The target is a heme-binding protein from Gilliamella apicola.

Target sequence: MKQMDNNYSQIVPINISKMVECVTNLLDDITRQDNNRGIAVAIVDSYGELLVFVAHPYCYPLPRKIAIRKAYTAAILRRGTDLVEQEVKMGNLNLIALNDHNLIASTGGIPIEFDHKVIGGIGVSGLSAQEDLTIAKQLLTLFNDSGLFSKV

Starting binder sequence: GRVDRVVLRLRQPEPANESADQPGWLPFVRLALPDGPPVLVAITLRGDRLAVTADPNARVVSARIVRAERSDGRITYTVAIELEDSDAARRRRS

Here is the predicted structure of the unmutated complex.
């Protein structure tokens, strides 16, 4: 019994310090020419629990909350919040009926996929919808290039 | 209680010109403790001044910038944080 459990791969615990370094490096690169951009970034695990949150000091309170909800939504619904936004607009998803106040149908959240599983979510807020999404995708690429996720 | 030490590297833009009071990026981080539940900490840098607060599950014993490395118009701060279990967590288990 225990040997069968050990034969199923487990994900190495995430190096939170490395994750923070990736986020601050990317945000620093983005804001080099204009440090007045009020960006917030949230990363959650597969249960939607916050792992890392980083915000520019000029980021208003609402985008900070929205970044967390975007990350949560992408992790829990296992798809980009741009797709969730489209589903709601098309009448194919009713968020009110789900009765989860952490969910949001707003572009800028993406799932973190590793080994064919959604293991978390990234949410970005504070800029335009497309800029938020682009930054989220850039961050996921940086996480992958840095080897942040691996199997035991 | 036991004191656990956590080290983080926090990359910030180098202040262009002057304000020691301009805050850097504001990370909140969930940290795994060896003998306790994970702890969410908030970190504030204003120039070279560091402040760390933790949720009620832990107490910040100390927080220090132990290194500042400059490269390409950026400063990377190495921050060491010492945390101790809060009395609230112990009371809940009694």

All structures and binding outcomes here are computed predictions, not measurements.

## Variant 1

Problem: How does R9Q/F28Y/R74L compare with the starting design, the first template?

Solution: It scores far below, with no reliable binding mode. In the template, binder Arg9 and Arg74 form salt bridges with target Glu21 and Asp28, while Phe28 rests against target Phe53. Neutralizing both arginines plausibly hurts, but the three changes cannot be separated.

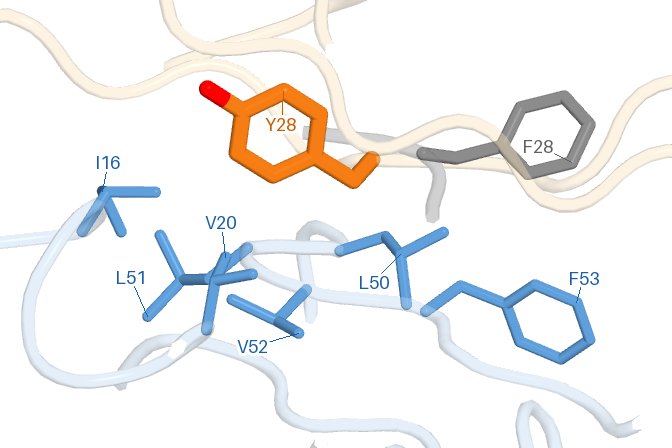
F28Y is shown near target Leu51 and Phe53, with the old side chain gray, the new one orange and target residues blue. The close-ups each come from a single predicted structure, whose polar contacts are dashed; the text follows the consensus of the predictions, so the two can differ.

## Variant 2

Problem: What does W25F do in the binder's second strand?

Solution: It is predicted to be severely damaging. Binder Trp25 lies against target Leu27, Thr31, Val54, Ala55 and His56. With phenylalanine no dependable pose emerges, perhaps because this template relies on the larger ring's coverage.

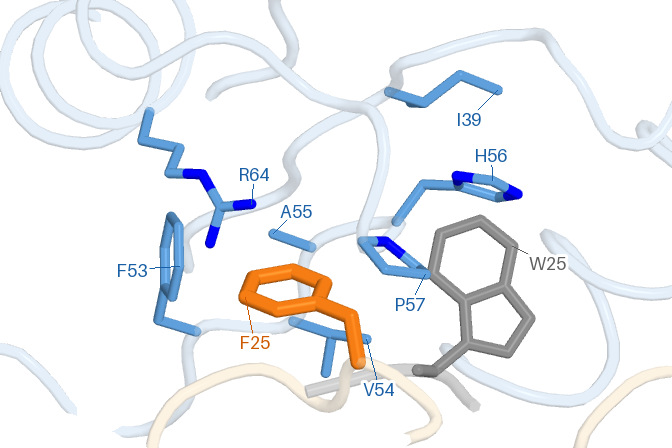
W25F is overlaid on the template's pose near target Val54, Ala55 and His56.

## Variant 3

Problem: How does W25L fare at the same position?

Solution: It scores far below the template, again without a credible pose. Leucine is hydrophobic but smaller than tryptophan, and in these surroundings it apparently cannot hold the same patch.

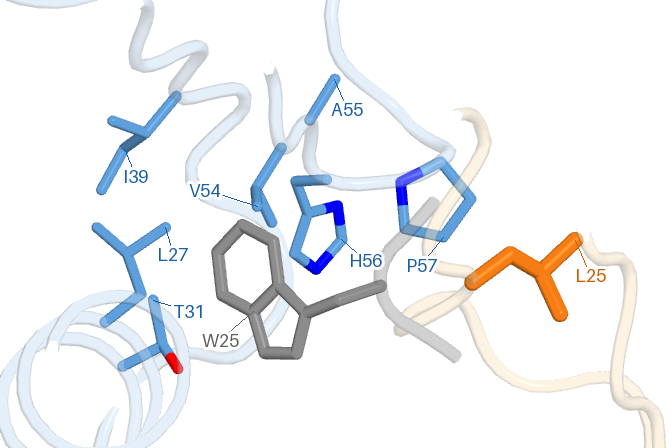
W25L is overlaid on the template's pose near target Leu27, Thr31 and Val54.

## Variant 4

Problem: What follows from F28E, also in the second strand?

Solution: The change is predicted to be strongly beneficial, and this variant becomes the template. Binder Phe28 packed on target Phe53 and shared a backbone hydrogen bond with it. Glu28 instead bonds to the backbone of target Ala55 and forms a salt bridge with target Arg64. The strand pairing shifts, with binder Arg30 taking over at Phe53. Either the charge pair or the new alignment could explain the gain.

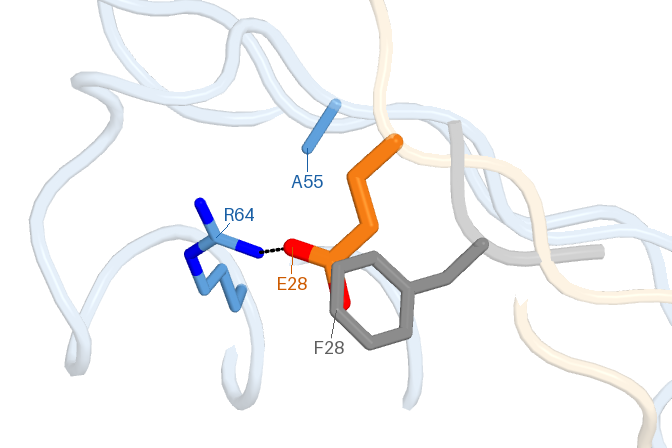
F28E appears with target Ala55 and Arg64, the old binder overlaid on the new pose.

## Variant 5

Problem: What is the effect of W25Y/E28Y/A32P?

Solution: The combination is predicted to be highly deleterious and yields no reliable pose. It replaces binder Trp25 and removes the charge that Glu28 offers target Arg64. Proline also lacks an amide hydrogen, which may disrupt the backbone bond between binder Ala32 and target Leu51. Any of these could contribute.

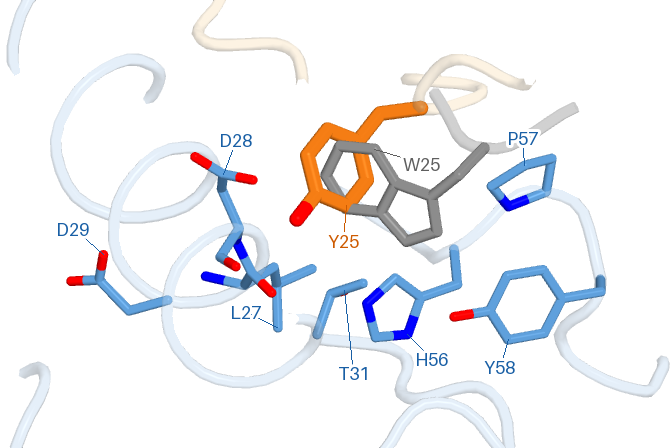
W25Y is overlaid on the template's pose near target Leu27, Asp28 and His56.

## Variant 6

Problem: How does Q12I, in the first strand, perform?

Solution: It scores far below the template. Binder Gln12 only grazes target Asp28, and Ile12 makes no lasting contact. Nearby, binder Leu8 leaves target Ser17, and Arg11 loses bonds to target Asn25 and Asp28. The harm therefore seems indirect, through how the strand sits in this template.

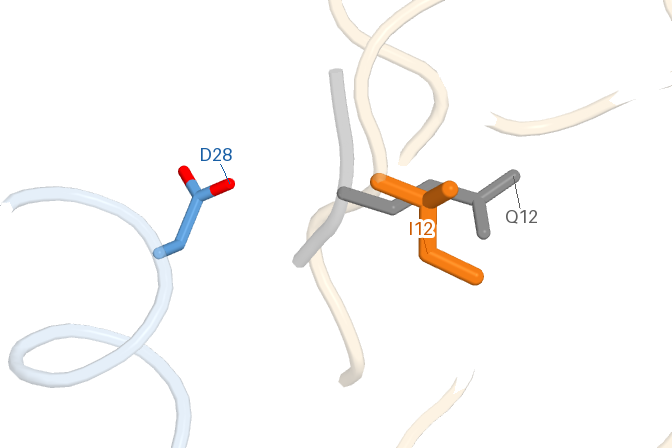
Q12I is shown with target Asp28.

## Variant 7

Problem: What happens with Q12I/L26F/P27V?

Solution: The set is predicted to be advantageous and becomes the template. Binder Leu26 only brushed target Pro57, whereas Phe26 packs on target Phe53 and, in a shifted pose, takes over Glu28's backbone bond to target Ala55. Binder Val27 keeps proline's contact with target Val54, and Ile12 remains peripheral.

Since Q12I alone scores poorly, the gain probably involves the other two changes. Valine suits a strand better than proline, and phenylalanine offers more surface than leucine, but neither is tested alone.

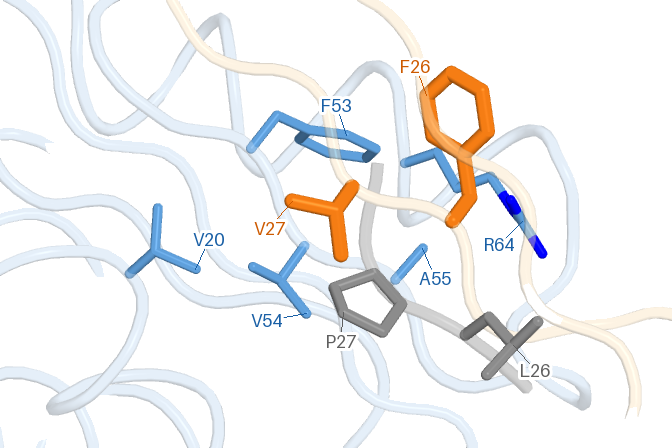
P27V and L26F appear near target Phe53, Val54 and Ala55, the old binder overlaid on the new pose.

## Variant 8

Problem: How does L8K/L10K/R11E affect the first strand?

Solution: Together these changes are predicted to be very damaging. Binder Arg11 hydrogen-bonded to target Asn25 and formed salt bridges with target Asp28 and Asp29, while Glu11 merely skims target Thr24. Binder Lys8 loosens the contact with target Ser17, and Lys10 makes no stable contact. Reversing a charge beside an acidic patch is a likely contributor.

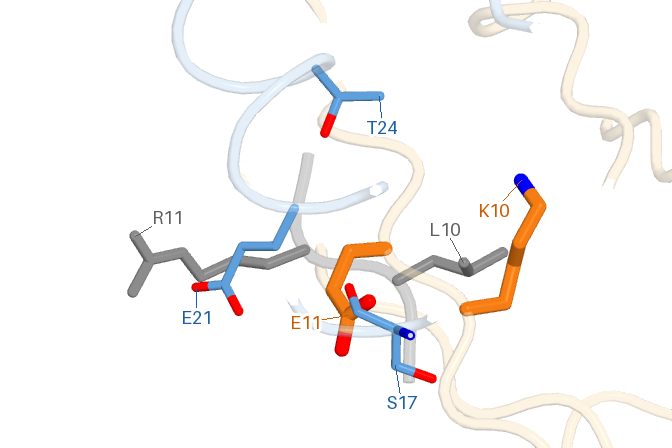
R11E and L10K appear near target Ser17, Glu21 and Thr24, the old binder overlaid on the new pose.

## Variant 9

Problem: Where does V7L/L10Y/R74L stand?

Solution: It scores below the template. Binder Leu7 preserves the backbone bond to target Ser17, but Tyr10 loses leucine's light contact with target Val20 and Thr24. In the sixth strand, Leu74 cannot reproduce arginine's salt bridges to target Asp28 and Asp29, and binder Arg11 also releases target Asn25. Weaker polar attachment to this helix may explain the decline.

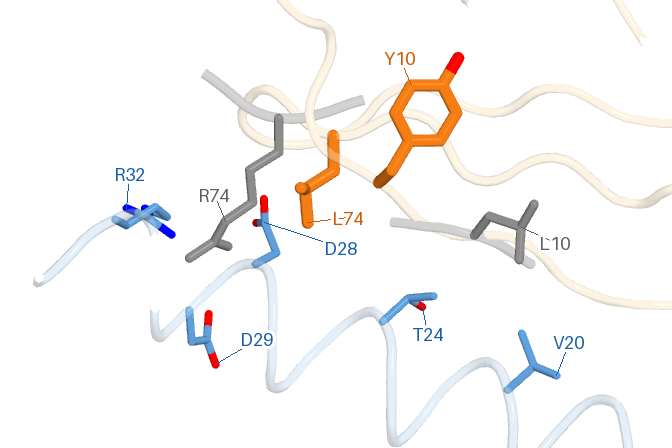
R74L and L10Y are shown near target Val20, Thr24, Asp28 and Asp29.

## Variant 10

Problem: What comes of L10N/W25F/F26P?

Solution: The variant falls far below the template and has no trustworthy pose. Binder Leu10 contributes little directly, but Trp25 covers target Leu27 and Val54 through Pro57, and Phe26 pairs with target Ala55. Proline could disturb that pairing while removing the ring that meets target Phe53, though its share of the loss is unknown.

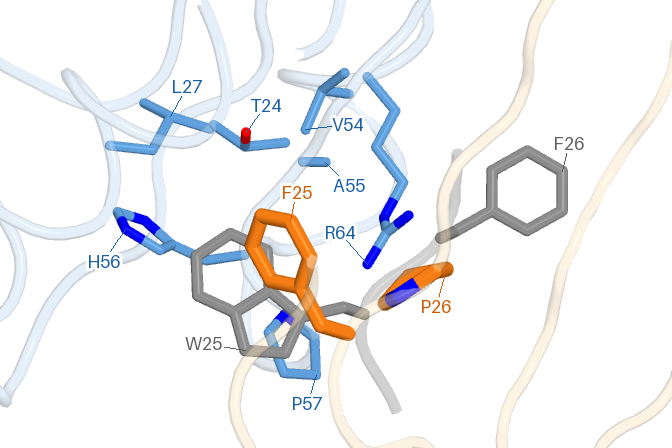
W25F and F26P are shown near target Val54, Ala55 and Pro57.

## Variant 11

Problem: How does L10E/R11E/P13K compare?

Solution: It is predicted to be strongly deleterious. Binder Glu11 gives up arginine's bonds and sits near the like charge of target Asp28, which Glu10 also brushes. Binder Lys13 loses proline's packing on that aspartate. Repulsion is a reasonable inference, consistent with variant 8.

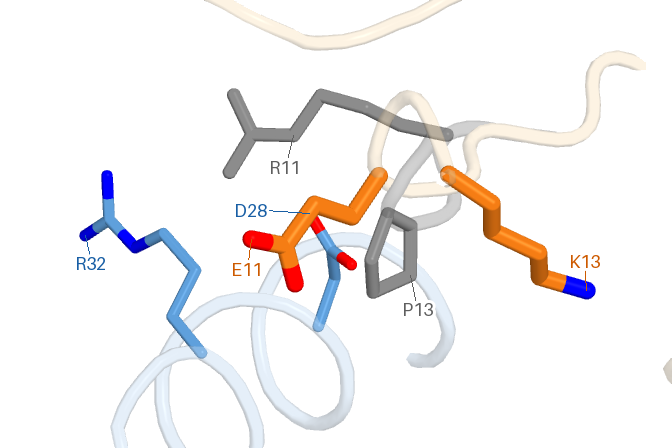
R11E and P13K appear near target Asp28 and Arg32, the old binder overlaid on the new pose.

## Variant 12

Problem: What does R9Y/R11L/F26W do?

Solution: It is predicted to be neutral, so the template stays. Both binder arginines' salt bridges disappear, but Tyr9 bonds through its backbone to target Ser17, and Leu11 packs on target Glu21 and forms a backbone bond to Thr24. Binder Trp26 retains phenylalanine's contacts. Added packing from binder Leu10 and Pro13 on target Val20 and Thr24 may compensate, so these arginines appear replaceable in some combinations.

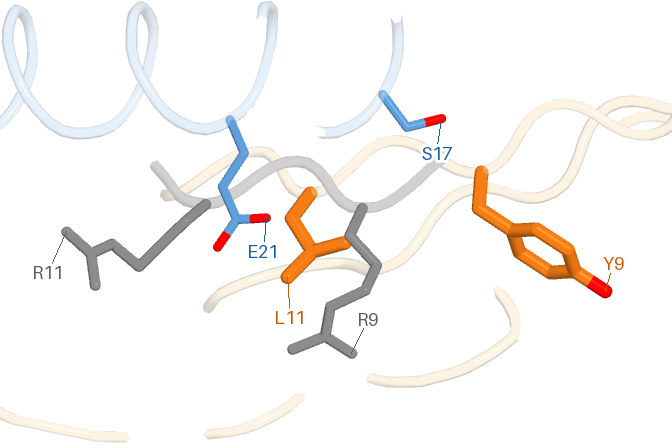
R11L and R9Y appear near target Ser17 and Glu21, the old binder overlaid on the new pose.

## Variant 13

Problem: What is the result of G24A/W25L/A32Q?

Solution: It scores above the template and replaces it. Binder Leu25 trades tryptophan's broad footprint for packing on target Thr24 and Pro57. In the adjoining loop, Ala24 lightly meets target Ala55 and His56 as well as Pro57. Binder Gln32, like alanine, has no stable contact, while Leu31 gains one with target Ile16.

W25L alone was very damaging in variant 3, so its effect seems to depend on the pose and neighboring residues. No single change can take the credit.

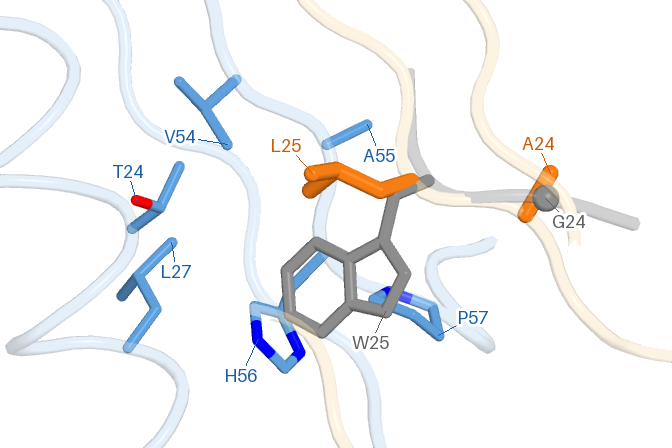
W25L and G24A are shown near target Thr24, Ala55, His56 and Pro57.

## Variant 14

Problem: How does R11M/R30F/R74Y fare?

Solution: It is predicted to be severely damaging, with no convincing pose. Binder Arg11 and Arg74 formed salt bridges with target Asp28 and Asp29, and Arg30 with target Asp45 and Glu49. Uncharged replacements probably leave both acidic patches without partners.

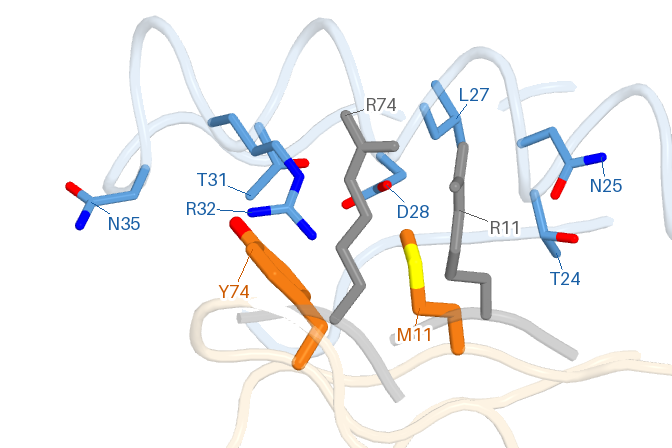
R11M and R74Y are shown near target Asn25, Asp28 and Arg32.

## Variant 15

Problem: What does L25P/V27P/E28F do to the second strand?

Solution: The variant scores far below the template and finds no reliable pose. Binder Leu25 and Val27 supplied hydrophobic packing, the latter on target Val20 and Val54, while Glu28 paired with the backbone of target Phe53. The starting design accommodates Pro27 and Phe28, but together with Pro25 they may distort the present pairing.

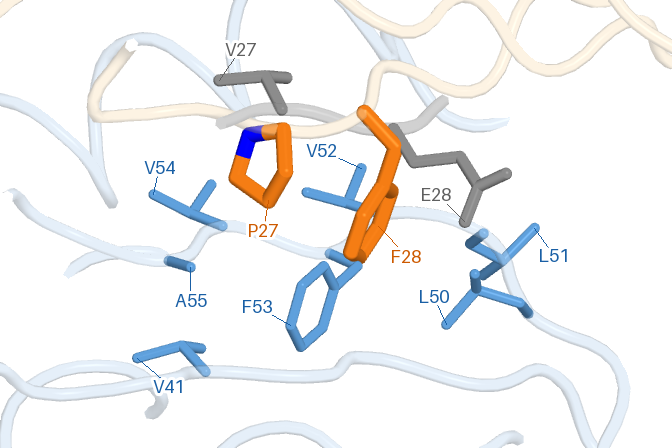
E28F and V27P are overlaid on the template's pose near target Leu50, Phe53 and Val54.

## Variant 16

Problem: What is the effect of D35G/S71A/R92A?

Solution: The changes are predicted to be tolerated, scoring level with the template, which is kept. These binder positions, in a loop, the fifth strand and the helix, make no lasting target contact before or after. Binder Arg11 loses its salt bridge to target Asp28 at no evident cost.

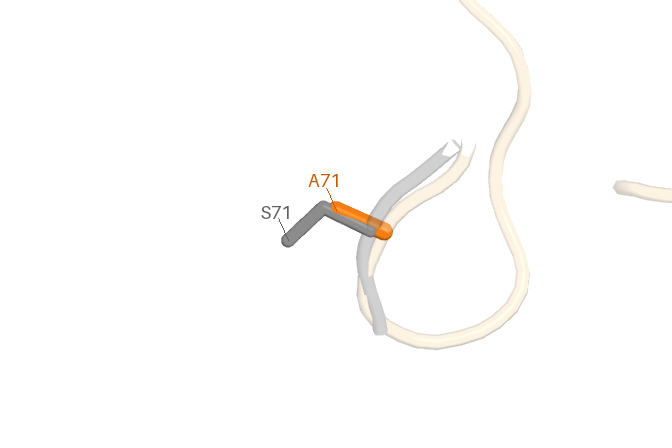
S71A is shown, with no target residue close enough to draw.

## Variant 17

Problem: How does L40V, in the third strand, perform?

Solution: It is predicted to be neutral and is not carried forward. Binder Leu40 only grazes target Leu50, and the shorter valine loses that contact, as does binder Glu28. This packing appears to matter little.

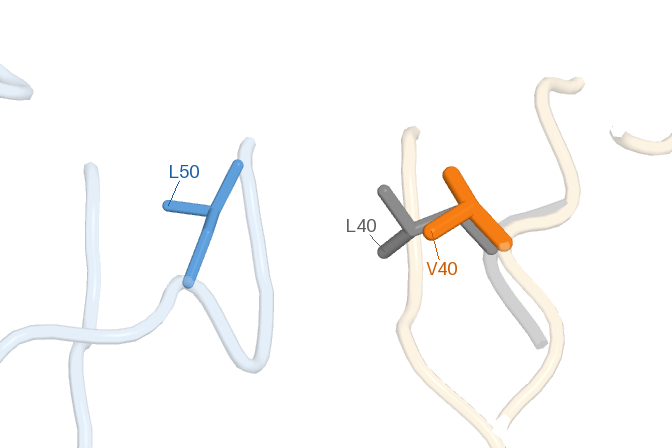
L40V is shown with target Leu50.

## What the target wants

The best design is variant 13, which carries Q12I/G24A/W25L/L26F/P27V/F28E/A32Q. It scores far above the starting design and has a confidently predicted interface.

Final sequence: GRVDRVVLRLRIPEPANESADQPALFVEVRLQLPDGPPVLVAITLRGDRLAVTADPNARVVSARIVRAERSDGRITYTVAIELEDSDAARRRRS

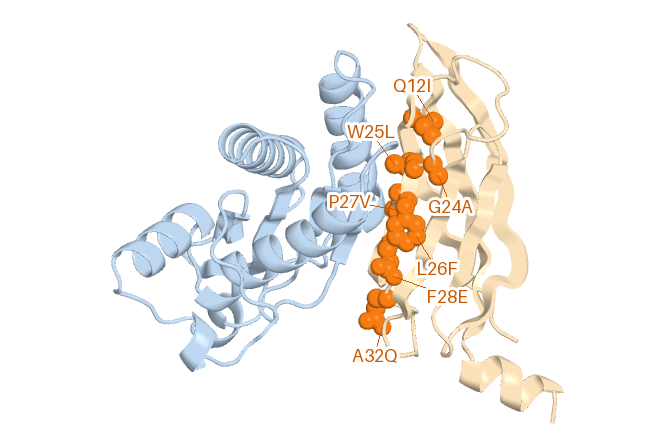
The final complex shows the target in pale blue and the binder in pale orange, with side chains that differ from the start as orange spheres.

The predictions favor a binder strand whose backbone pairs with target Leu51, Phe53 and Ala55, here through Arg30, Glu28 and Phe26. An aromatic side chain at binder position 26 suits target Phe53, and hydrophobic residues at 25, 27, 29 and 31 cover target Ile16, Val20, Thr24, Val54 and Pro57. The preferred size at 25 depends on context. Glutamate at 28 gives the largest step forward, although its salt bridge to target Arg64 is absent from the final model.

Around this strand, the models favor positive charge: binder Arg9 for target Glu21, Arg11 and Arg74 for Asp28 and Asp29, and Arg30 for Asp45 and Glu49. Uncharged residues at 9 and 11 break even in one combination that adds packing.

The predictions disfavor glutamate at binder position 11, new prolines in or beside the pairing strand, and removing several arginines without compensation, though each lesson comes from combined changes.